The starting design was a 121-residue nanobody modelled against a carboxypeptidase regulatory-like domain-containing protein from Polynucleobacter. All structures and binding changes described here came from computation on predicted interfaces, and none was measured.

Target sequence: MKRYIVGLYLALMPLLSMAQLPPLQVSNEIRFIEGGVGLSESNAIEMEAKHWPVLLEFSQTNANKSEWVSNIVLLLKDANGVQLLSRQVDGPLILLDLKPGKYSSEATFGNQKLVNSFYVKNGEHKKININWK

Starting design: DVQLQESGGGSVQAGGSLTLSCTASGLVYRINYMGWYRQAPGKERELIATITRSGSTSYKDSVQGRFIITRDNTGDNTKSTVTLQMNRLKPEDTAVYYCNTWSFYPRKDTWGQGTRVTVSS

Modelled complex:
């Protein structure tokens, strides 16, 4: 039973992991992919995050449980305050092609704004969770 | 660096099919994405299809379901070849098609010379 079920799932899982990513988009020379609505799309983005400079993940904690949230208004700026990205993110995940340097994000969920700073090192693959409590 | 060699293209009647090919050579281990842009007369260059190092794909809505990007994952580690199968071609698909690669570290784009595709009604 267990060996048969595991064999079947392994044959199907590689086909699902080769599913489409959301479209690659460009804003102010920043390439990005946003999404994560549904299991197939979120798995594809999380696998790609291993190669991308930055993954931003948006979540909310209620009663010590965190869950992904969407409809986040994101404003991303470089170290000089130049606006790189300003949009409502389509899903709880966004991959960002950022060059090495310091960045700030302003993420708004409902009426709650969070401001974060982070640094990208050359060759780094950084996951940043922005969490509303 | 990375060098690109494109092939394919030409003229076809509406409803027909064409296959484009792009071979990257040189420092191909640095490539994160390969894909195609196209530029029709009087329009801006647009990204239409991509394939990642892991084989994941994405498409612009206007070509979704008609164009298929694939990569040859066999053979020589010094080359990477992608193929764009273009089916059910429309006059609106008439453009110069550019192969493109890009990397994150270092951030770099490489472009092919362009391949003309003409679709007659």
């Amino acid at each position: 039973m267990k060996r048969y079920i595991v064999g079947l799932y392994l044959a199907l899982m590689p086909l699902l992991s080769m599913a489409q990513l959301p479209p690659l988009q460009v804003s102010n020379e920043i390439r990005f992919i946003e999404g994560g609505v549904g299991l197939s799309e979120s798995n594809a983005i999380e696998m790609e995050a291993k190669h991308w400079p930055v993954l931003l993940e948006f979540s909310q904690t209620n009663a010590n449980k965190s869950e992904w949230v969407s409809n986040i208004v994101l404003l991303l700026k470089d170290a000089n305050g130049v606006q790189l990205l300003s949009r409502q993110v389509d899903g709880p995940l966004i991959l960002l092609d950022l060059k090495p340097g310091k960045y700030s994000s302003e993420a708004t969920f409902g009426n709650q704004k969070l401001v974060n700073s982070f640094y990208v090192k050359n060759g780094e693959h950084k996951k940043i969770n922005i969490n509303w409590k | 660096d990375v060098q690109l060699q494109e092939s394919g293209g030409g003229s076809v009647q509406a409803g027909g099919s064409l296959t484009l090919s792009c071979t990257a050579s040189g420092l191909v281990y640095r490539i994160n994405y390969m894909g195609w842009y196209r530029q029709a007369p009087g329009k801006e260059r647009e990204l239409i299809a991509t394939i990642t190092r892991s084989g994941s794909t994405s498409y612009k809505d206007s070509v979704q379901g008609r164009f298929i990007i694939t990569r040859d994952n066999t053979g020589d580690n010094t080359k990477s070849t992608v193929t764009l199968q273009m089916n059910r071609l429309k006059p609106e698909d008439t453009a110069v098609y550019y192969c493109n690669t890009w990397s994150f570290y270092p951030r770099k784009d490489t472009w092919g010379q362009g391949t003309r595709v003409t679709v007659s009604s």

With each chain numbered sequentially, the binder's CDR2 lay along the target's Leu21 and reached its helical Glu48, while Tyr33 of CDR1 rested on target Leu24 and Trp52. In CDR3, Phe104 and Tyr105 flanked target Pro53, and Arg107 and Asp109 formed salt bridges to target Asp97 and Arg31, respectively. This design served as the current lead until a variant surpassed it.

The Arg53Tyr/Phe104Ile variant was predicted to bind far worse and had no reliable pose. Binder Arg53 had only grazed target His51, whereas Phe104 had packed against His51, Trp52, Pro53 and Asp97. Losing a flat ring among these mostly cyclic side chains was a plausible cause, although the mutations were not separated.

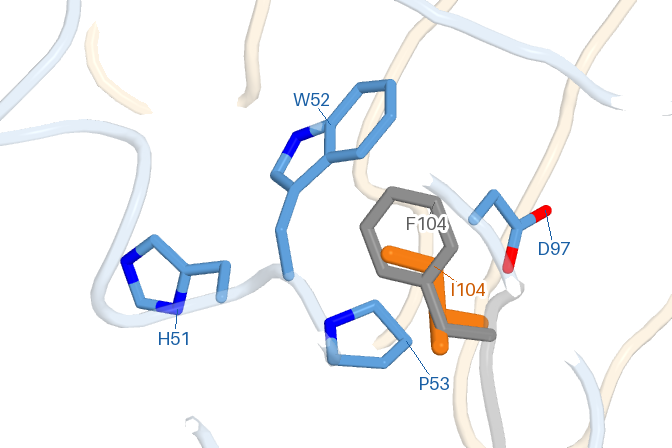
Phe104Ile beside target His51, Trp52, Pro53 and Asp97, with the old side chain gray, the new orange and target residues blue. Each close-up shows one of several predicted models, with close polar atoms joined by dashes; some don't hold up in repeat predictions, and the text doesn't count them.

Ser56Ala with Thr57Val gave a better predicted binder, which became the current lead. Ala56 added target Ala19 to the Leu21 contact made by serine. Val57 kept threonine's backbone hydrogen bond to Leu21, gained another to Ala19 and packed against Met18 and Gln20. Together, the less polar side chains appeared to suit this largely hydrophobic target loop.

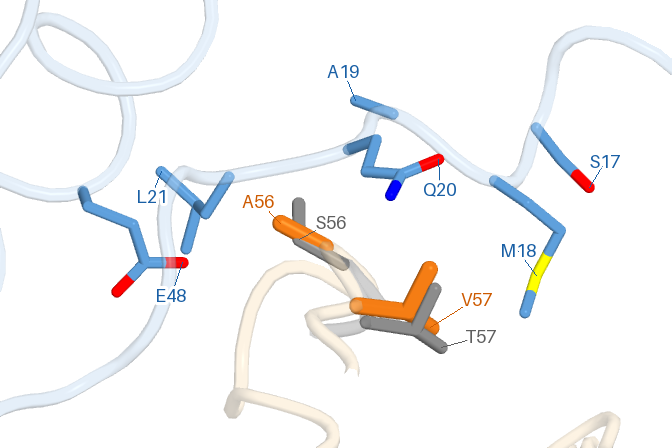
Ser56Ala and Thr57Val beside target Met18 to Leu21.

The computed outcome of Gly55Ala was no real change in binding, and it was not retained. Glycine and alanine alike only brushed target Met18 and Ala19, so the added methyl group apparently found little to pack against.

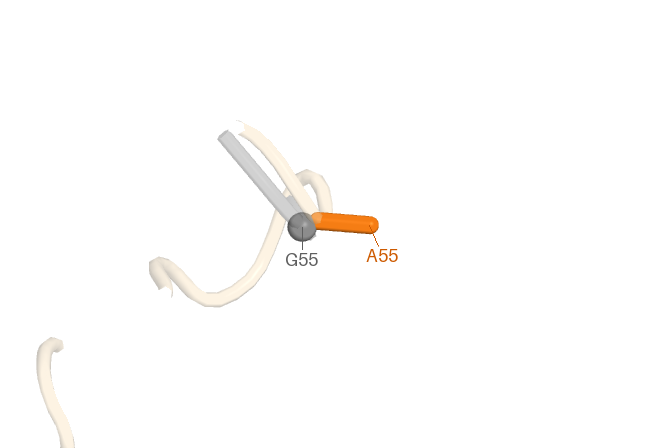
Gly55Ala, with no target residue near enough to draw.

The Asn100Thr variant was expected to bind about as well as the current lead and was likewise set aside. Asparagine had made marginal contact with target Arg31 and threonine made no consistent contact, suggesting that this CDR3 position contributed little directly.

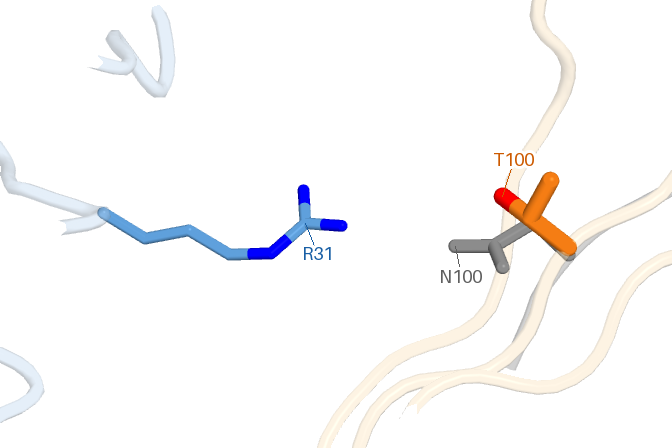
Asn100Thr near target Arg31.

Ala56Gly with Phe104Met produced a far poorer binder in the model. Gly56 lost most of alanine's packing on target Ala19 and Leu21. Met104 still reached Trp52, Pro53 and Asp97 but not His51, and the neighbouring binder Tyr105 lost target His125. A flexible methionine might replace a rigid ring poorly, but this design alone could not apportion the loss.

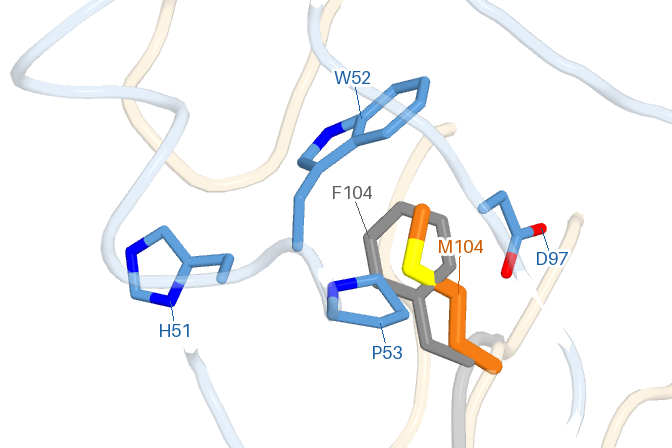
Phe104Met beside target His51, Trp52, Pro53 and Asp97.

The predicted outcome of Tyr33Arg with Arg107Lys was a large loss of binding, with no dependable pose. In the current lead, Tyr33 packed on target Leu24 and Arg31 and hydrogen-bonded to the latter, so an arginine here risked charge repulsion. Arg107 paired with target Asp97, packed on Lys99 and hydrogen-bonded to the backbones of Glu29 and Asp97. Lysine preserved the charge but lacked the branched guanidinium group suited to such a network. Either mutation could have been responsible.

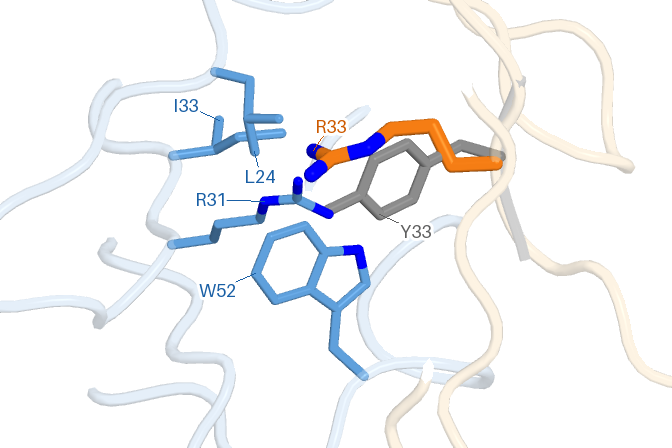
Tyr33Arg, overlaid on the earlier pose, near target Leu24, Arg31, Ile33 and Trp52.

The Ser58Val/Tyr105Ala variant was also computed to bind far worse and could not be placed confidently. Ser58 had packed only on target Leu21. Tyr105 had covered Pro53, Asn122, Gly123 and His125 and hydrogen-bonded to the Glu124 backbone, a span far beyond the reach of alanine.

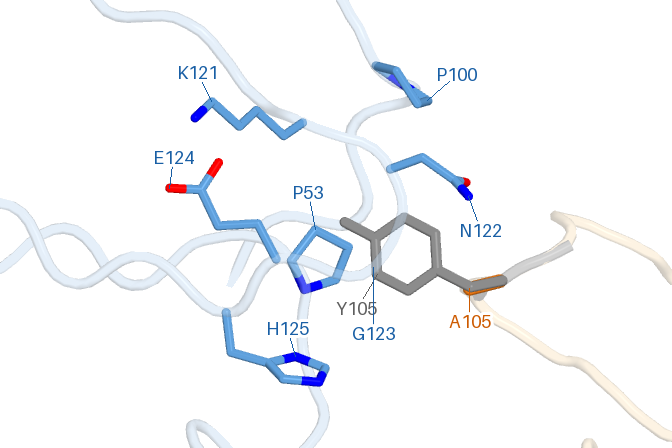
Tyr105Ala, overlaid on the earlier pose, near target Pro53, Pro100 and Lys121 to His125.

Ser58Val with Tyr59Arg yielded a better predicted binder and became the current lead. Val58 extended the Leu21 contact to target Pro23 and Leu24, a nonpolar patch suited to its methyl groups. Tyr59 had skimmed Gln20 and Pro23, and Arg59 skimmed only Gln20. Elsewhere, binder Tyr33 gained a hydrogen bond to target Glu48 but left Leu24, Trp102 gained packing on Trp52, and Gln64 lost its hydrogen bond to Gln20. The contacts pointed to valine, though neither mutation was isolated. Its tolerance here also implicated Tyr105Ala in the preceding loss.

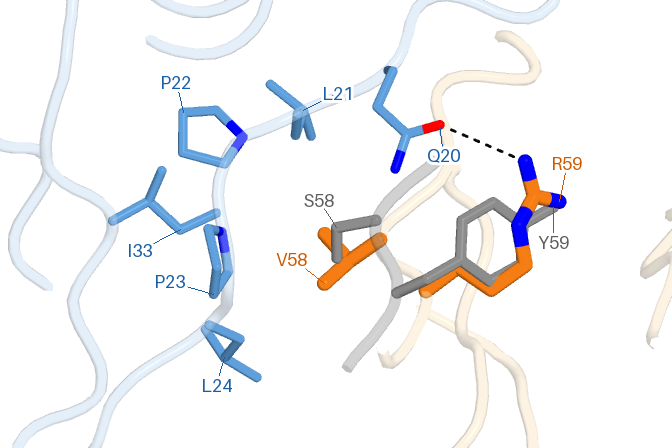
Ser58Val and Tyr59Arg beside target Gln20 to Leu24.

The modelled outcome of Tyr33Glu was a large loss of binding, leaving no credible pose. Tyr33 had by now been packing on target Trp52 and hydrogen-bonding to both Trp52 and Glu48. Glutamate removed the ring and probably brought a negative charge near Glu48. As arginine had also featured in a much weaker prediction, the position seemed to favor an uncharged aromatic residue.

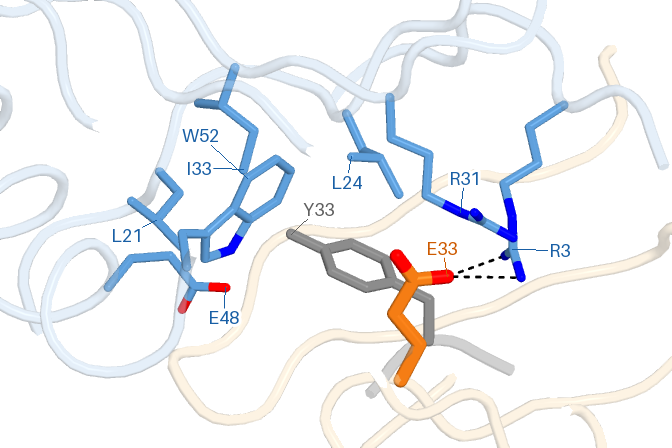
Tyr33Glu with target residues including Leu21, Glu48 and Trp52.

The Phe104Tyr/Tyr105Arg variant was predicted to bind far worse, again without a reliable pose. Position 104 kept its ring but added a hydroxyl that the site around target Trp52 and Pro53 might not accommodate. Arginine replaced a tyrosine that had packed on Pro53, Pro100 and Asn122 to His125 and bonded to the Glu124 backbone. The two effects could not be distinguished.

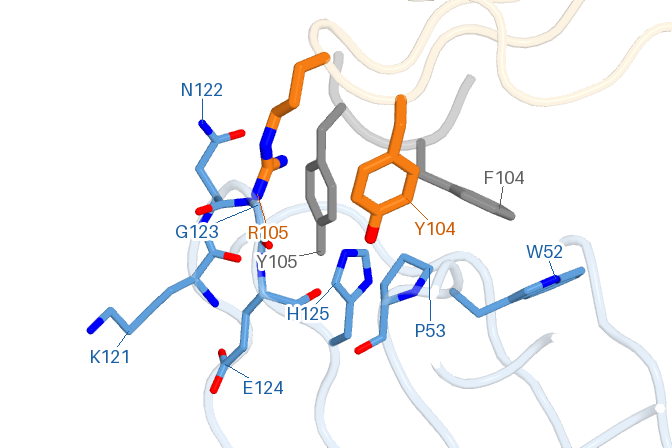
Phe104Tyr and Tyr105Arg, overlaid on the earlier pose, near target Trp52, Pro53 and Lys121 to His125.

Thr52Leu with Asp109Phe made a far weaker binder by prediction, and its placement was uncertain. Thr52 had packed against target Glu48, and Asp109 had formed the salt bridge with Arg31. Both mutations put larger hydrophobic groups where charged target residues had been met, presumably leaving those charges poorly satisfied.

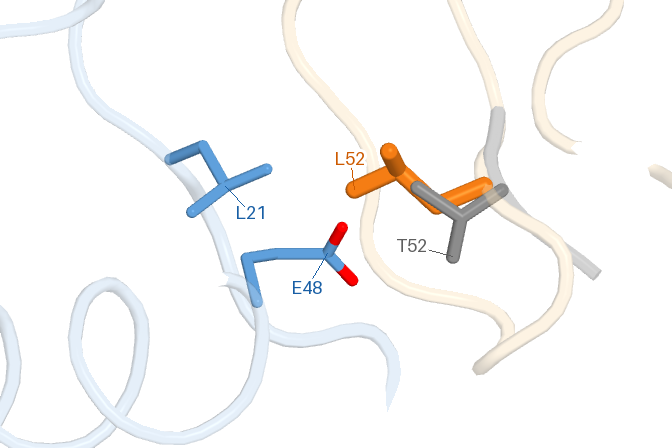
Thr52Leu, overlaid on the earlier pose, near target Leu21 and Glu48.

The computed outcome of Thr52Ser was a gain in binding, and this design became the current lead. Where threonine had merely packed against target Glu48, serine hydrogen-bonded to it. Binder Ala56 also gained contact with Glu48, while Tyr105 lost His125. Removing the methyl group probably freed the hydroxyl to approach the carboxylate, consistent with this position favoring a small polar residue over leucine.

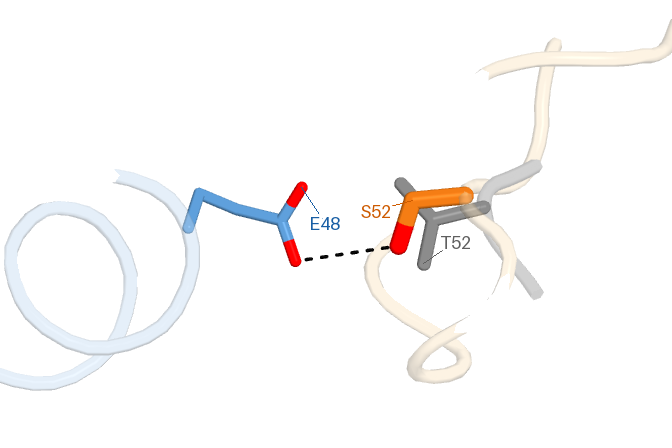
Thr52Ser beside target Glu48.

The Phe104Val/Arg107Glu variant was expected to bind far worse and lacked a trustworthy pose. Valine offered much less surface than phenylalanine to the site around target Trp52. Arg107 had lain near the like-charged Lys99, but it had also bridged to Asp97 and bonded to the Glu29 backbone. Glutamate could replace neither interaction and would probably repel Asp97, so both mutations were plausible liabilities.

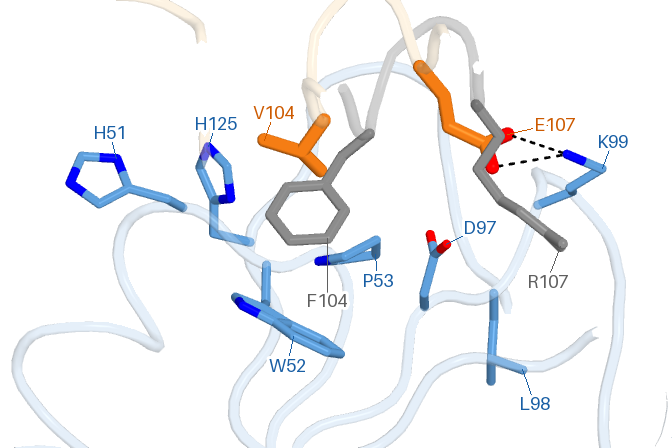
Phe104Val and Arg107Glu near target His51 to Pro53 and Asp97 to Lys99.

Ala56Gly alone was a neutral change in the model and was not kept. Alanine's packing on target Leu21 and Glu48 gave way to glancing contacts with these residues and Ala19, and binder Tyr33 lost a contact with Leu21. These contacts evidently mattered little, suggesting that Phe104Met had driven the earlier paired loss, albeit in a different background.

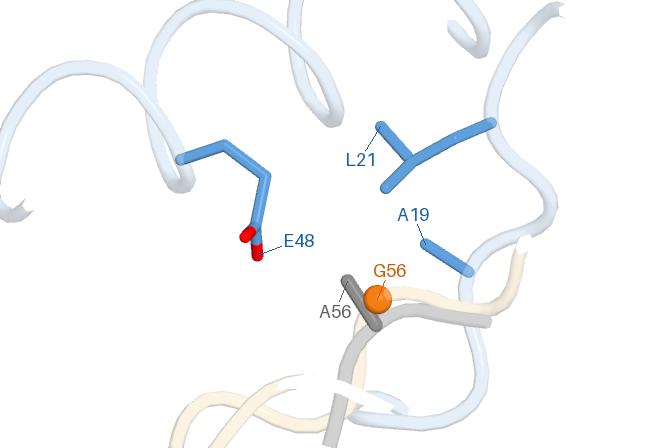
Ala56Gly near target Ala19, Leu21 and Glu48.

The predicted outcome of Phe104Lys with Tyr105Leu was a large loss of binding, with no settled pose. Lysine put a flexible, charged chain where phenylalanine had packed on target His51, Trp52, Pro53 and Asp97. Leucine lacked both the ring that had spread from Pro53 to Glu124 and the hydroxyl available for hydrogen bonding, but its share of the loss was unresolved.

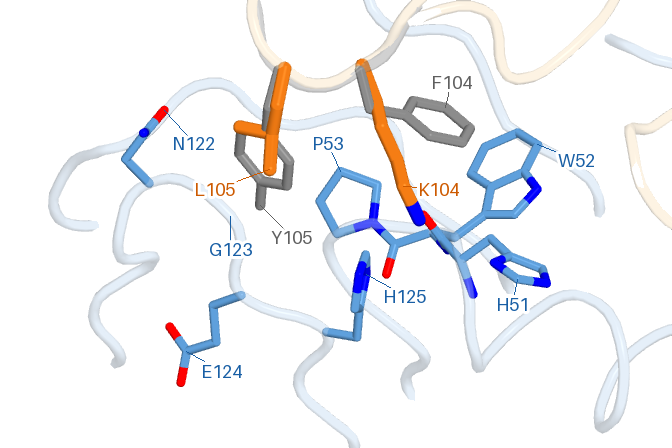
Phe104Lys and Tyr105Leu, overlaid on the earlier pose, near target His51 to Pro53 and Asn122 to His125.

The best design overall carried Thr52Ser, Ser56Ala, Thr57Val, Ser58Val and Tyr59Arg, all in CDR2. It was predicted to bind far better than the starting design, with a confidently modelled interface in which binder Ser54 also hydrogen-bonded to target Glu48, and Arg59 to Gln20.

Final design: DVQLQESGGGSVQAGGSLTLSCTASGLVYRINYMGWYRQAPGKERELIATISRSGAVVRKDSVQGRFIITRDNTGDNTKSTVTLQMNRLKPEDTAVYYCNTWSFYPRKDTWGQGTRVTVSS

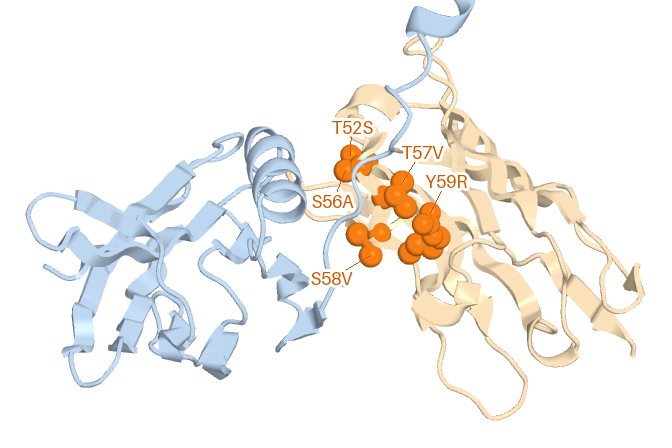
The final complex, with the target pale blue, the binder pale orange and side chains differing from the start as orange spheres.

Overall, the predictions favored a binder whose CDR2 paired its backbone with target Ala19 and Leu21, laid valines at positions 57 and 58 against the nonpolar residues from Met18 to Leu24, and offered Glu48 a small hydroxyl-bearing side chain at position 52. Positions 55, 56 and 100 tolerated the modest changes tried. The predictions also favored keeping Tyr33 against target Trp52 and Glu48, Phe104 against His51 to Pro53, Tyr105 along the Asn122 to Glu124 loop, and the salt bridges from Arg107 to Asp97 and Asp109 to Arg31, although of these five binder residues only Tyr33 was mutated alone. The changes to avoid were a charge at position 33, replacement of either of these CDR3 aromatic residues, and bulky hydrophobic or like-charged groups opposite the target's charged partners.